Q: The target is an NlpC/P60 domain-containing protein from Flavobacteriales.

Target sequence: MKNICSFILIAIIITSCGGNKKVVSSKKNSYIINKYASILKTSKSEIKNIKLYSFIDNWSGTKYKYGGMSKSGVDCSGFCNVLYNKVYGKTIKRTTKDLAKQINKVSKNNLKEGNLVFFNISKKKNSHVGIYLKNRRFVHASTSKGVIISSLDNPYYKKAYNKGGKL

Starting minibinder sequence: SELYYFYENDYAYQIIDALKQLRYLAKELRSATDPEEREHIIEQMEMVREEAMVLIEAYLKQLSA

A model of the two together, with the target as the first chain:
């Protein structure tokens, strides 16, 4: 009787502990999937890279700061740098100009999650950069709004769009 | 910041946010003394002004439809 109770208690504790981690992780993943499927206007099944969307969620609204690469402020290429390092495990070139030289061009209709998108702001070639997500939407450090998801169909970004591609 | 994701086709809301950012940058410029800092603030204001003008044009077009 004593040994049987001990085995049951040990099994319950182990299962409960493991189960609690799964439940907390599943609720967090479900929150991210639901939120970004809605934002990207896509199905929940299209939200596969939880690490990417969790990163974006954590950094959302981070203020724009020239030369910035931290939560206290980021510029457009600085945000791409931090995202690529934390999500893809890659160190990329620091400046928008150098990133624009490095990419292999991909047409707007063939853009994939993680591709870079470049814009000509104030008639300066490749002066702004973001990271393509899905459904013509991209994440970037906006000068007016900080880190945000925007649409390639927004009149401002549609007018400014120059090119996109893969690193 | 979450509201921007749901209002991407509501240009009035986006215009208001752009105007608020211009007001913020104008305050920053008034207190900035370093020439390089001032130059970057002016560049940011030009970018936000351009964004606002494009959104205003799109909004007026939407209202006339």
């Amino acid at each position: 009787m004593k040994n049987i109770c001990s085995f049951i208690l040990i099994a319950i504790i182990i299962t409960s502990c493991g189960g609690n981690k799964k439940v907390v992780s599943s609720k967090k993943n479900s929150y991210i999937i639901n939120k970004y499927a809605s934002i990207l206007k896509t199905s929940k099944s299209e939200i596969k890279n939880i690490k990417l969307y969790s990163f974006i969620d954590n950094w959302s609204g981070t203020k724009y700061k020239y030369g910035g690469m931290s939560k206290s402020g980021v510029d457009c290429s600085g945000f791409c740098n931090v995202l690529y390092n934390k999500v893809y495990g890659k160190t990329i070139k620091r400046t928008t100009k150098d990133l624009a030289k490095q990419i292999n061009k991909v047409s707007k209709n063939n853009l994939k999650e993680g591709n870079l998108v470049f814009f000509n702001i104030s008639k300066k070639k490749n002066s702004h950069v973001g990271i393509y997500l899905k459904n013509r939407r991209f994440v970037h450090a906006s000068t007016s709004k900080g880190v945000i998801i925007s649409s390639l169909d927004n009149p401002y970004y549609k007018k400014a769009y120059n090119k996109g591609g893969k690193l | 910041s979450e509201l921007y994701y749901f209002y991407e086709n509501d240009y009035a809301y986006q215009i208001i946010d752009a105007l608020k950012q211009l007001r913020y940058l104008a305050k920053e410029l008034r207190s900035a003394t370093d020439p390089e800092e001032r130059e970057h603030i002016i560049e940011q204001m030009e970018m936000v002004r351009e964004e606002a003008m494009v959104l205003i044009e799109a909004y007026l077009k939407q209202l006339s439809a």

A: Every structure and effect discussed here comes from computational prediction rather than measurement, so real binding may differ.

Q: What does the binder substitution E8T do?

A: Computed binding goes down, so the starting design remains the current lead. E8 sits in a binder loop and forms a salt bridge with the target's R137. Threonine is shorter and uncharged, so losing that pairing is the likely cause, though this candidate cannot be placed reliably on the target.

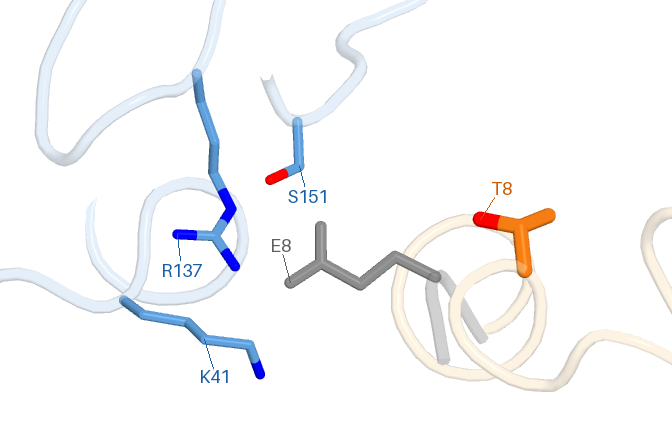
E8T, with the old side chain in gray, the new one in orange, and target residues K41, R137 and S151 in blue. Dashes in these pictures mark polar contacts in a single prediction; the text follows the consensus of the predictions, so the two can differ.

Q: How about E51W, in the binder's third helix?

A: It is predicted to bind far worse. E51 forms a hydrogen bond with target S144 and a salt bridge with K145, and rests against Y156. The candidate's binding geometry is uncertain, but tryptophan removes the charge and may be too bulky for this polar spot.

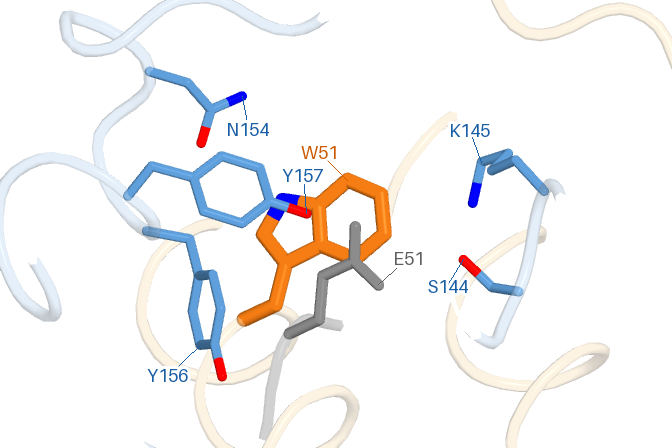
E51W among target residues S144, K145, N154, Y156 and Y157.

Q: What happens with Y5F, in the first helix?

A: The substitution is predicted to be tolerated, with no gain to carry forward. Phenylalanine lies against target I39 and I149 just as tyrosine does, suggesting that the hydroxyl adds little on this hydrophobic patch in the starting design.

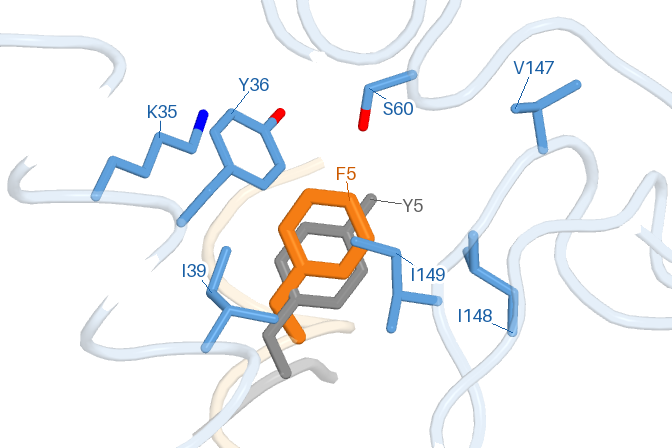
Y5F with nearby target residues including I39, I148 and I149.

Q: And Q44V, in the third helix?

A: This candidate is predicted to bind worse. Q44 leans on target Y64, whereas the valine version has no dependable placement. A short, beta-branched side chain may lack the reach or polarity needed here, and it generally suits a helix less well.

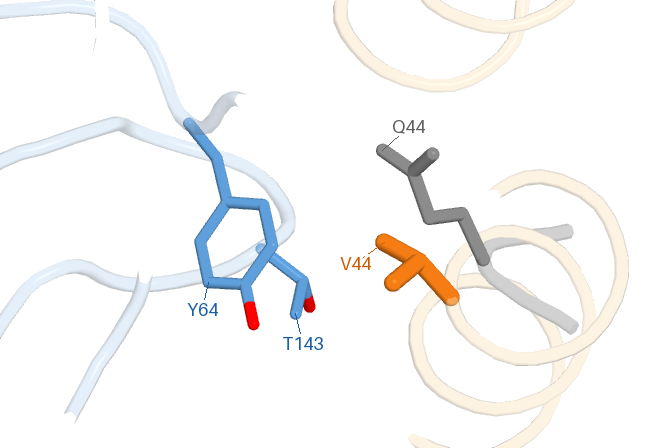
Q44V beside target residues Y64 and T143.

Q: What does E2P do at the start of the first helix?

A: Computed binding is essentially unchanged. E2 only grazes target K35, and proline makes no lasting contact. There is little to lose here, and a helix often accepts proline in its first turn.

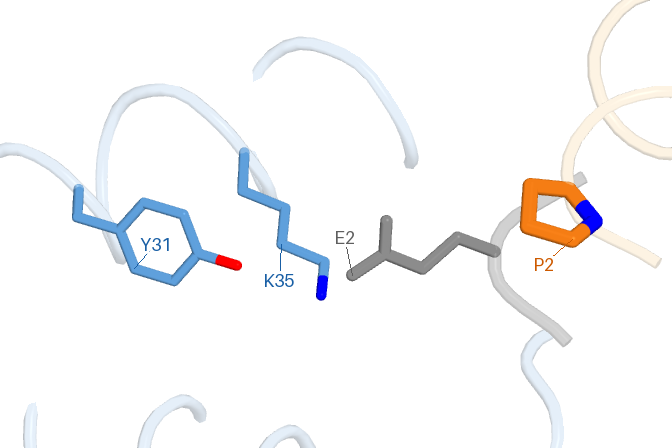
E2P with target residues Y31 and K35.

Q: How does Y4F fare in the same helix?

A: It is predicted to bind about as well as the current lead. Y4 rests on target I148, while phenylalanine has no consistent partner, so that contact seems to contribute little in this design.

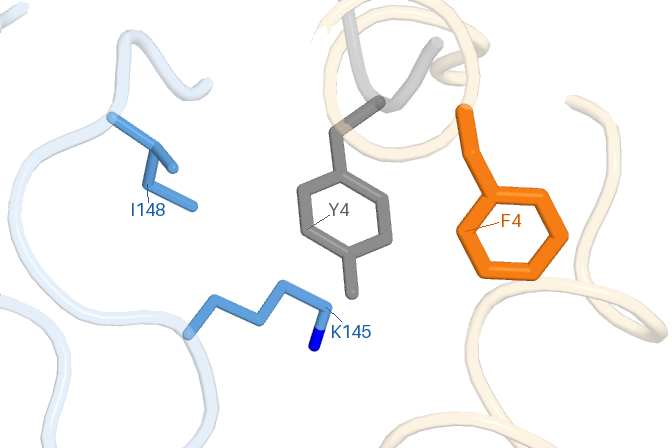
Y4F near target residues K145 and I148.

Q: What about H40N, in the third helix?

A: Computed binding holds level. Asparagine sits against target Y66 as histidine does, which suggests that this contact does not require a ring on the binder's side.

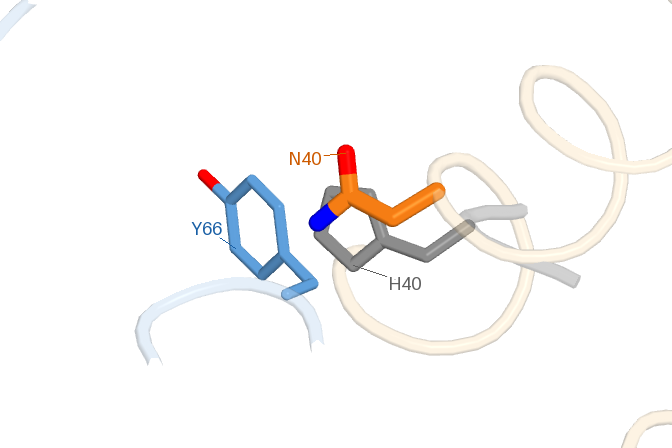
H40N next to target residue Y66.

Q: What comes of E8L, back in the loop?

A: That substitution is predicted to be damaging. Leucine cannot replace the salt bridge to target R137, and no trustworthy arrangement of the complex emerges. With both a polar and a hydrophobic neutral residue falling short, the negative charge probably matters.

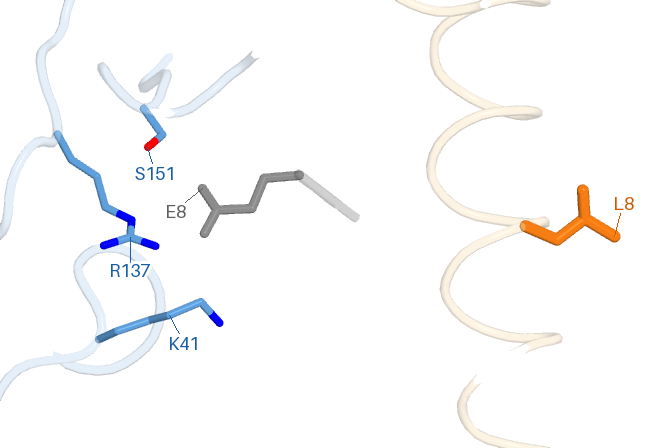
E8L, with the candidate overlaid on the earlier design's pose, near target residues K41, R137 and S151.

Q: And S1T, at the binder's N-terminus?

A: It is predicted to be tolerated, without benefit. Serine just brushes target S60 and threonine holds no regular contact, as might be expected of a chain end at the fringe of the interface.

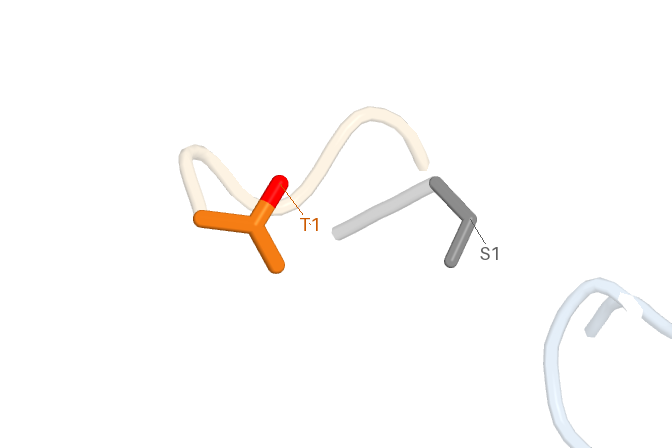
S1T, with the old binder overlaid on the new pose and no target residue close enough to show.

Q: What is the effect of Y5L?

A: Computed binding stays about the same. Leucine keeps the first helix's contact with target I39 but gives up the one with I149. A fairly large hydrophobic side chain appears sufficient here in the starting design, even without a ring.

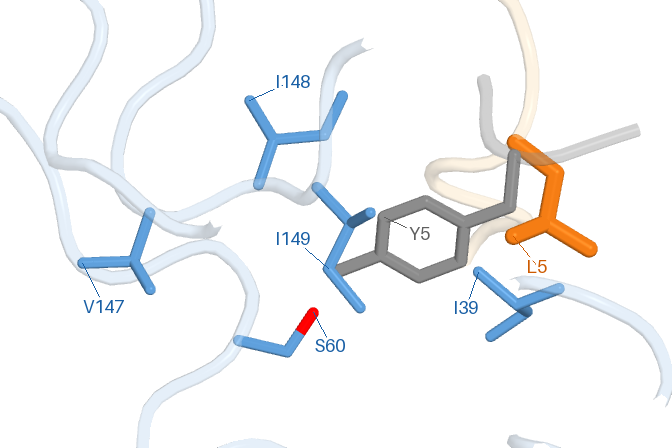
Y5L with target residues including I39, I148 and I149.

Q: How does Q21H, in the second helix, turn out?

A: The candidate is predicted to bind neither better nor worse. Q21 hydrogen bonds to the backbone of target T143 and touches S144. Histidine still touches S144 and bonds to that residue's backbone instead, so one polar contact with this target loop seems to stand in for another.

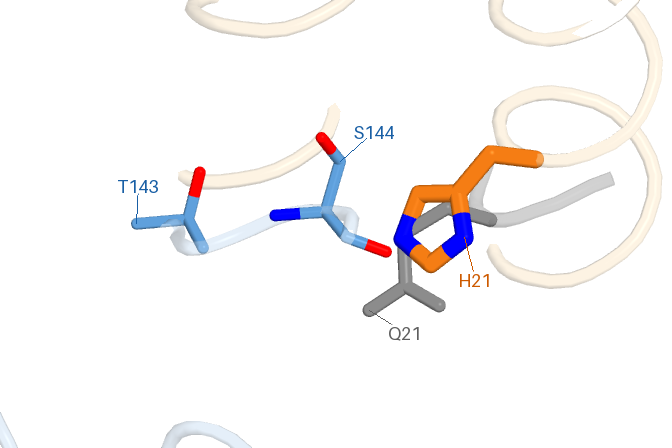
Q21H beside target residues T143 and S144.

Q: What does M47F do in the third helix?

A: Computed binding goes down. M47 nestles against target I121 and T143, while the phenylalanine candidate's position on the target is unresolved. A rigid ring may fit poorly where a flexible chain can adapt.

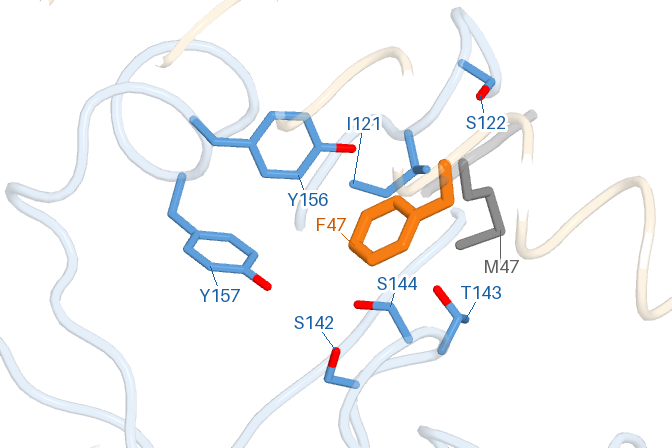
M47F among target residues including I121, S122, T143 and Y156.

Q: And M47E at the same position?

A: It is predicted to bind better, and this candidate becomes the current lead. Glutamate keeps the contact with target I121, and its own backbone forms a hydrogen bond with target Y156. Its unbranched stem may preserve some of methionine's packing while its charged tip better suits the polar neighbours. Since the new bond involves the binder's backbone, it does not directly explain a preference for glutamate.

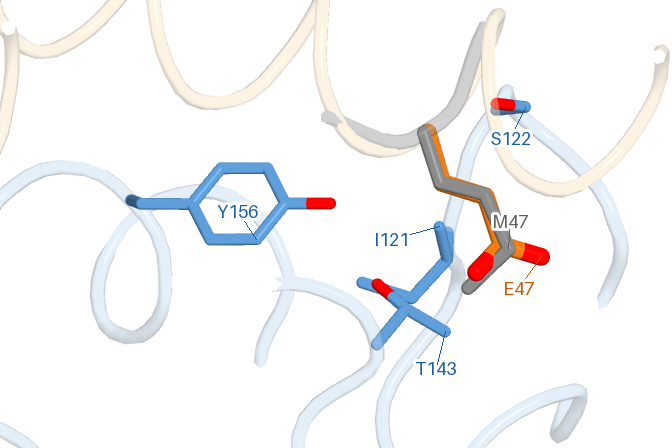
M47E with target residues I121, S122, T143 and Y156.

Q: Starting from that lead, what does E47L do?

A: Computed binding goes down sharply, so E47 stays. Glutamate engages target I121 and Y156, but the leucine complex is too uncertain for its contacts to be read. Together with the phenylalanine result, this suggests that branched or bulky hydrophobic groups suit the site poorly.

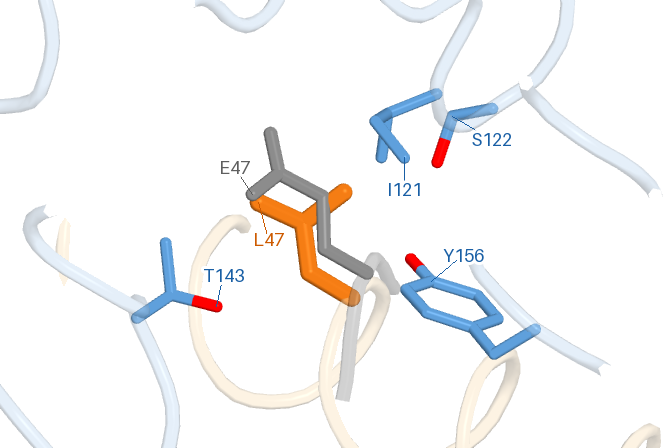
E47L with target residues I121, S122, T143 and Y156.

Q: What about E47N?

A: This one is predicted to bind worse than the current lead. Asparagine still meets target I121 and hydrogen bonds to S122, but the bond to Y156 disappears. Elsewhere, binder Q21 gains a bond to the backbone of target S144, while binder V48 loses touch with target T143. Polarity alone seems insufficient, and glutamate's length, charge or both may count.

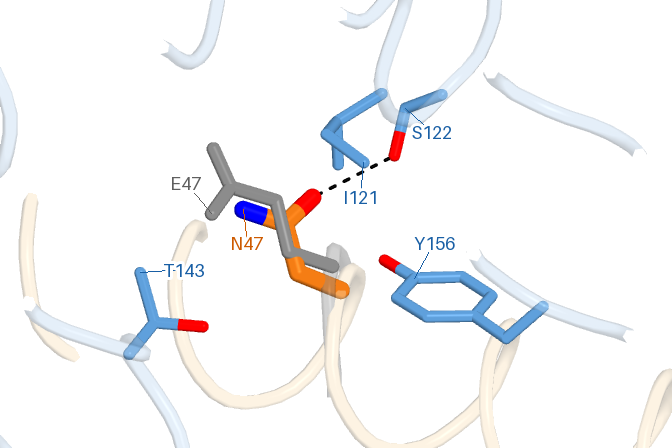
E47N with target residues I121, S122, T143 and Y156.

Q: How does Q21R fare in the second helix?

A: Computed binding goes up by a large margin, and the current lead now carries M47E+Q21R. In the previous lead, Q21 simply rests against target S144. Arginine keeps that contact, adds a hydrogen bond to S144 and lies along target K145, despite bringing two positive charges close together.

Other contacts shift too. Binder Y5 gains packing against target I148 and I149, plus a hydrogen bond to the I149 backbone. Binder Q44 leaves target Y64, and binder V48 leaves target T143 and S144. Arginine's reach may let the binder settle differently, so the benefit need not be purely local.

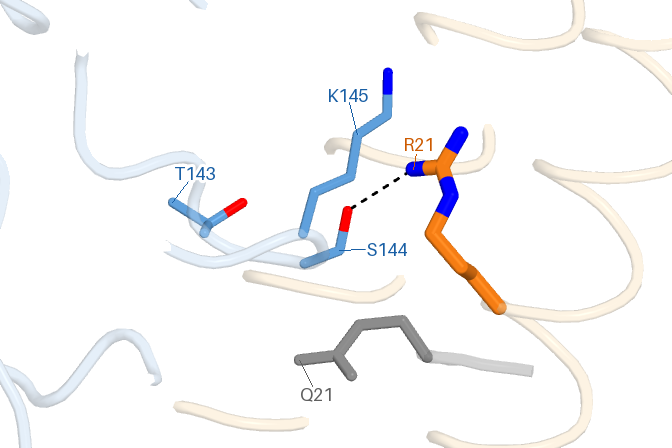
Q21R beside target residues T143, S144 and K145.

Q: What happens with E8D on this lead?

A: The substitution is predicted to be damaging. Aspartate retains the loop's salt bridge with target R137, so the contacts alone do not explain the drop. Its shorter chain may make the same pairing with poorer geometry.

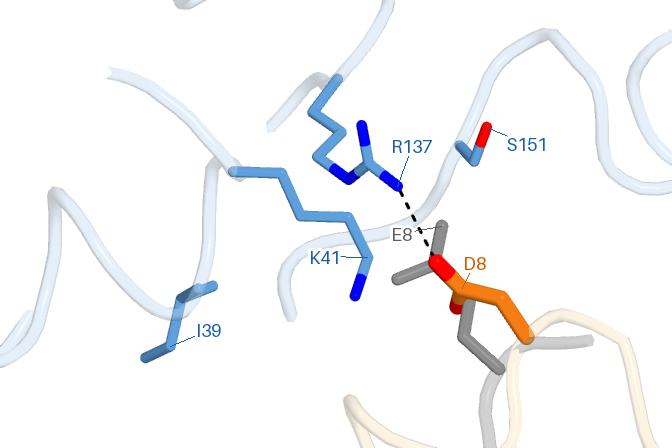
E8D near target residues I39, K41, R137 and S151.

Q: And Y5V?

A: Computed binding goes down. In the current lead, Y5 covers target I39, I148 and I149 and bonds to the I149 backbone, whereas valine keeps no stable contact. It is probably too short to reach the patch. Phenylalanine and leucine are tolerated in the starting design, but that comparison involves a different background.

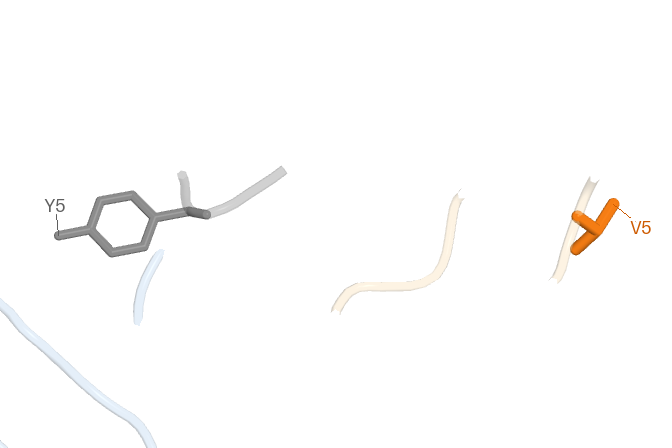
Y5V, with the old binder overlaid on the new pose and no target residue near enough to draw.

Q: What does F6Y do, next door in the first helix?

A: It is predicted to bind worse and is not kept. Neither side chain engages the target consistently, so the contacts offer no explanation. An effect of the added hydroxyl on the binder's own packing is one possibility.

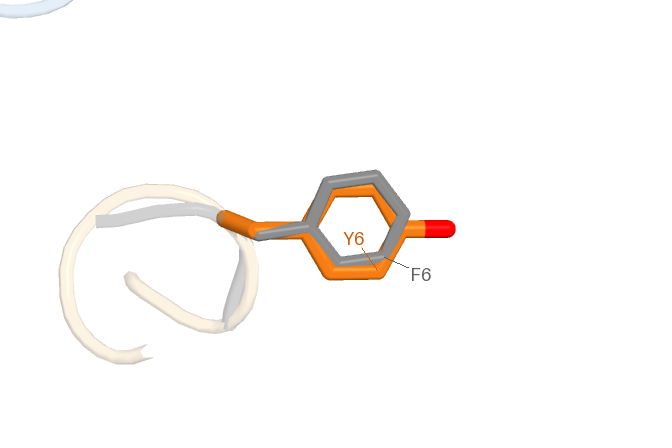
F6Y, with no target residue close enough to appear.

Q: Which design comes out best overall?

A: The one carrying M47E+Q21R. It is predicted to bind far better than the starting design, and its interface is modelled with confidence.

Final sequence: SELYYFYENDYAYQIIDALKRLRYLAKELRSATDPEEREHIIEQMEEVREEAMVLIEAYLKQLSA

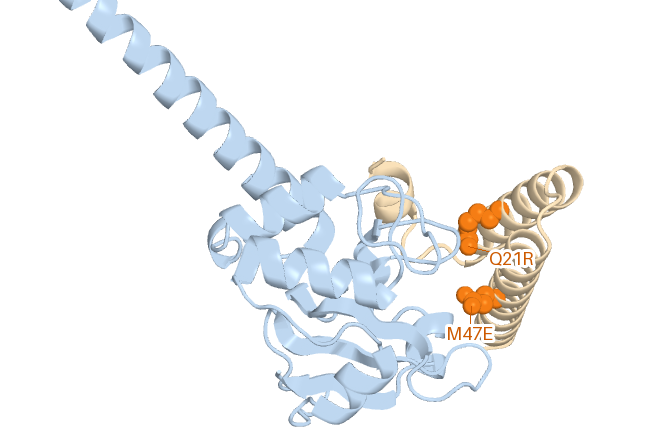
The whole final complex, with the target in pale blue, the binder in pale orange and the M47E+Q21R side chains as orange spheres.

Q: So what does this target want from a binder?

A: The predictions favor long, charged side chains around the target loop from T143 to K145. Binder position 21 does best with arginine reaching target S144 and K145. Position 47 does best with glutamate, which in the final complex touches target I121 and hydrogen bonds to T143. Glutamate is also favored at binder position 51, paired with target K145, and at position 8, paired with target R137, where both charge and length appear to matter. Position 5 calls for a large hydrophobic side chain against target I39, I148 and I149.

Binder Y11, V54, L55 and A58 gather around target P155, while binder Q14, E43 and E50 make polar contacts with target N154, K124 and S122, respectively, though no candidate tests these. Binder positions 1, 2, 4 and 40 accept the substitutions tried, without gain.

On the binder, the predictions argue against phenylalanine, leucine or asparagine at 47, tryptophan at 51, neutral or shorter residues at 8, valine at 5 or 44, and tyrosine at 6.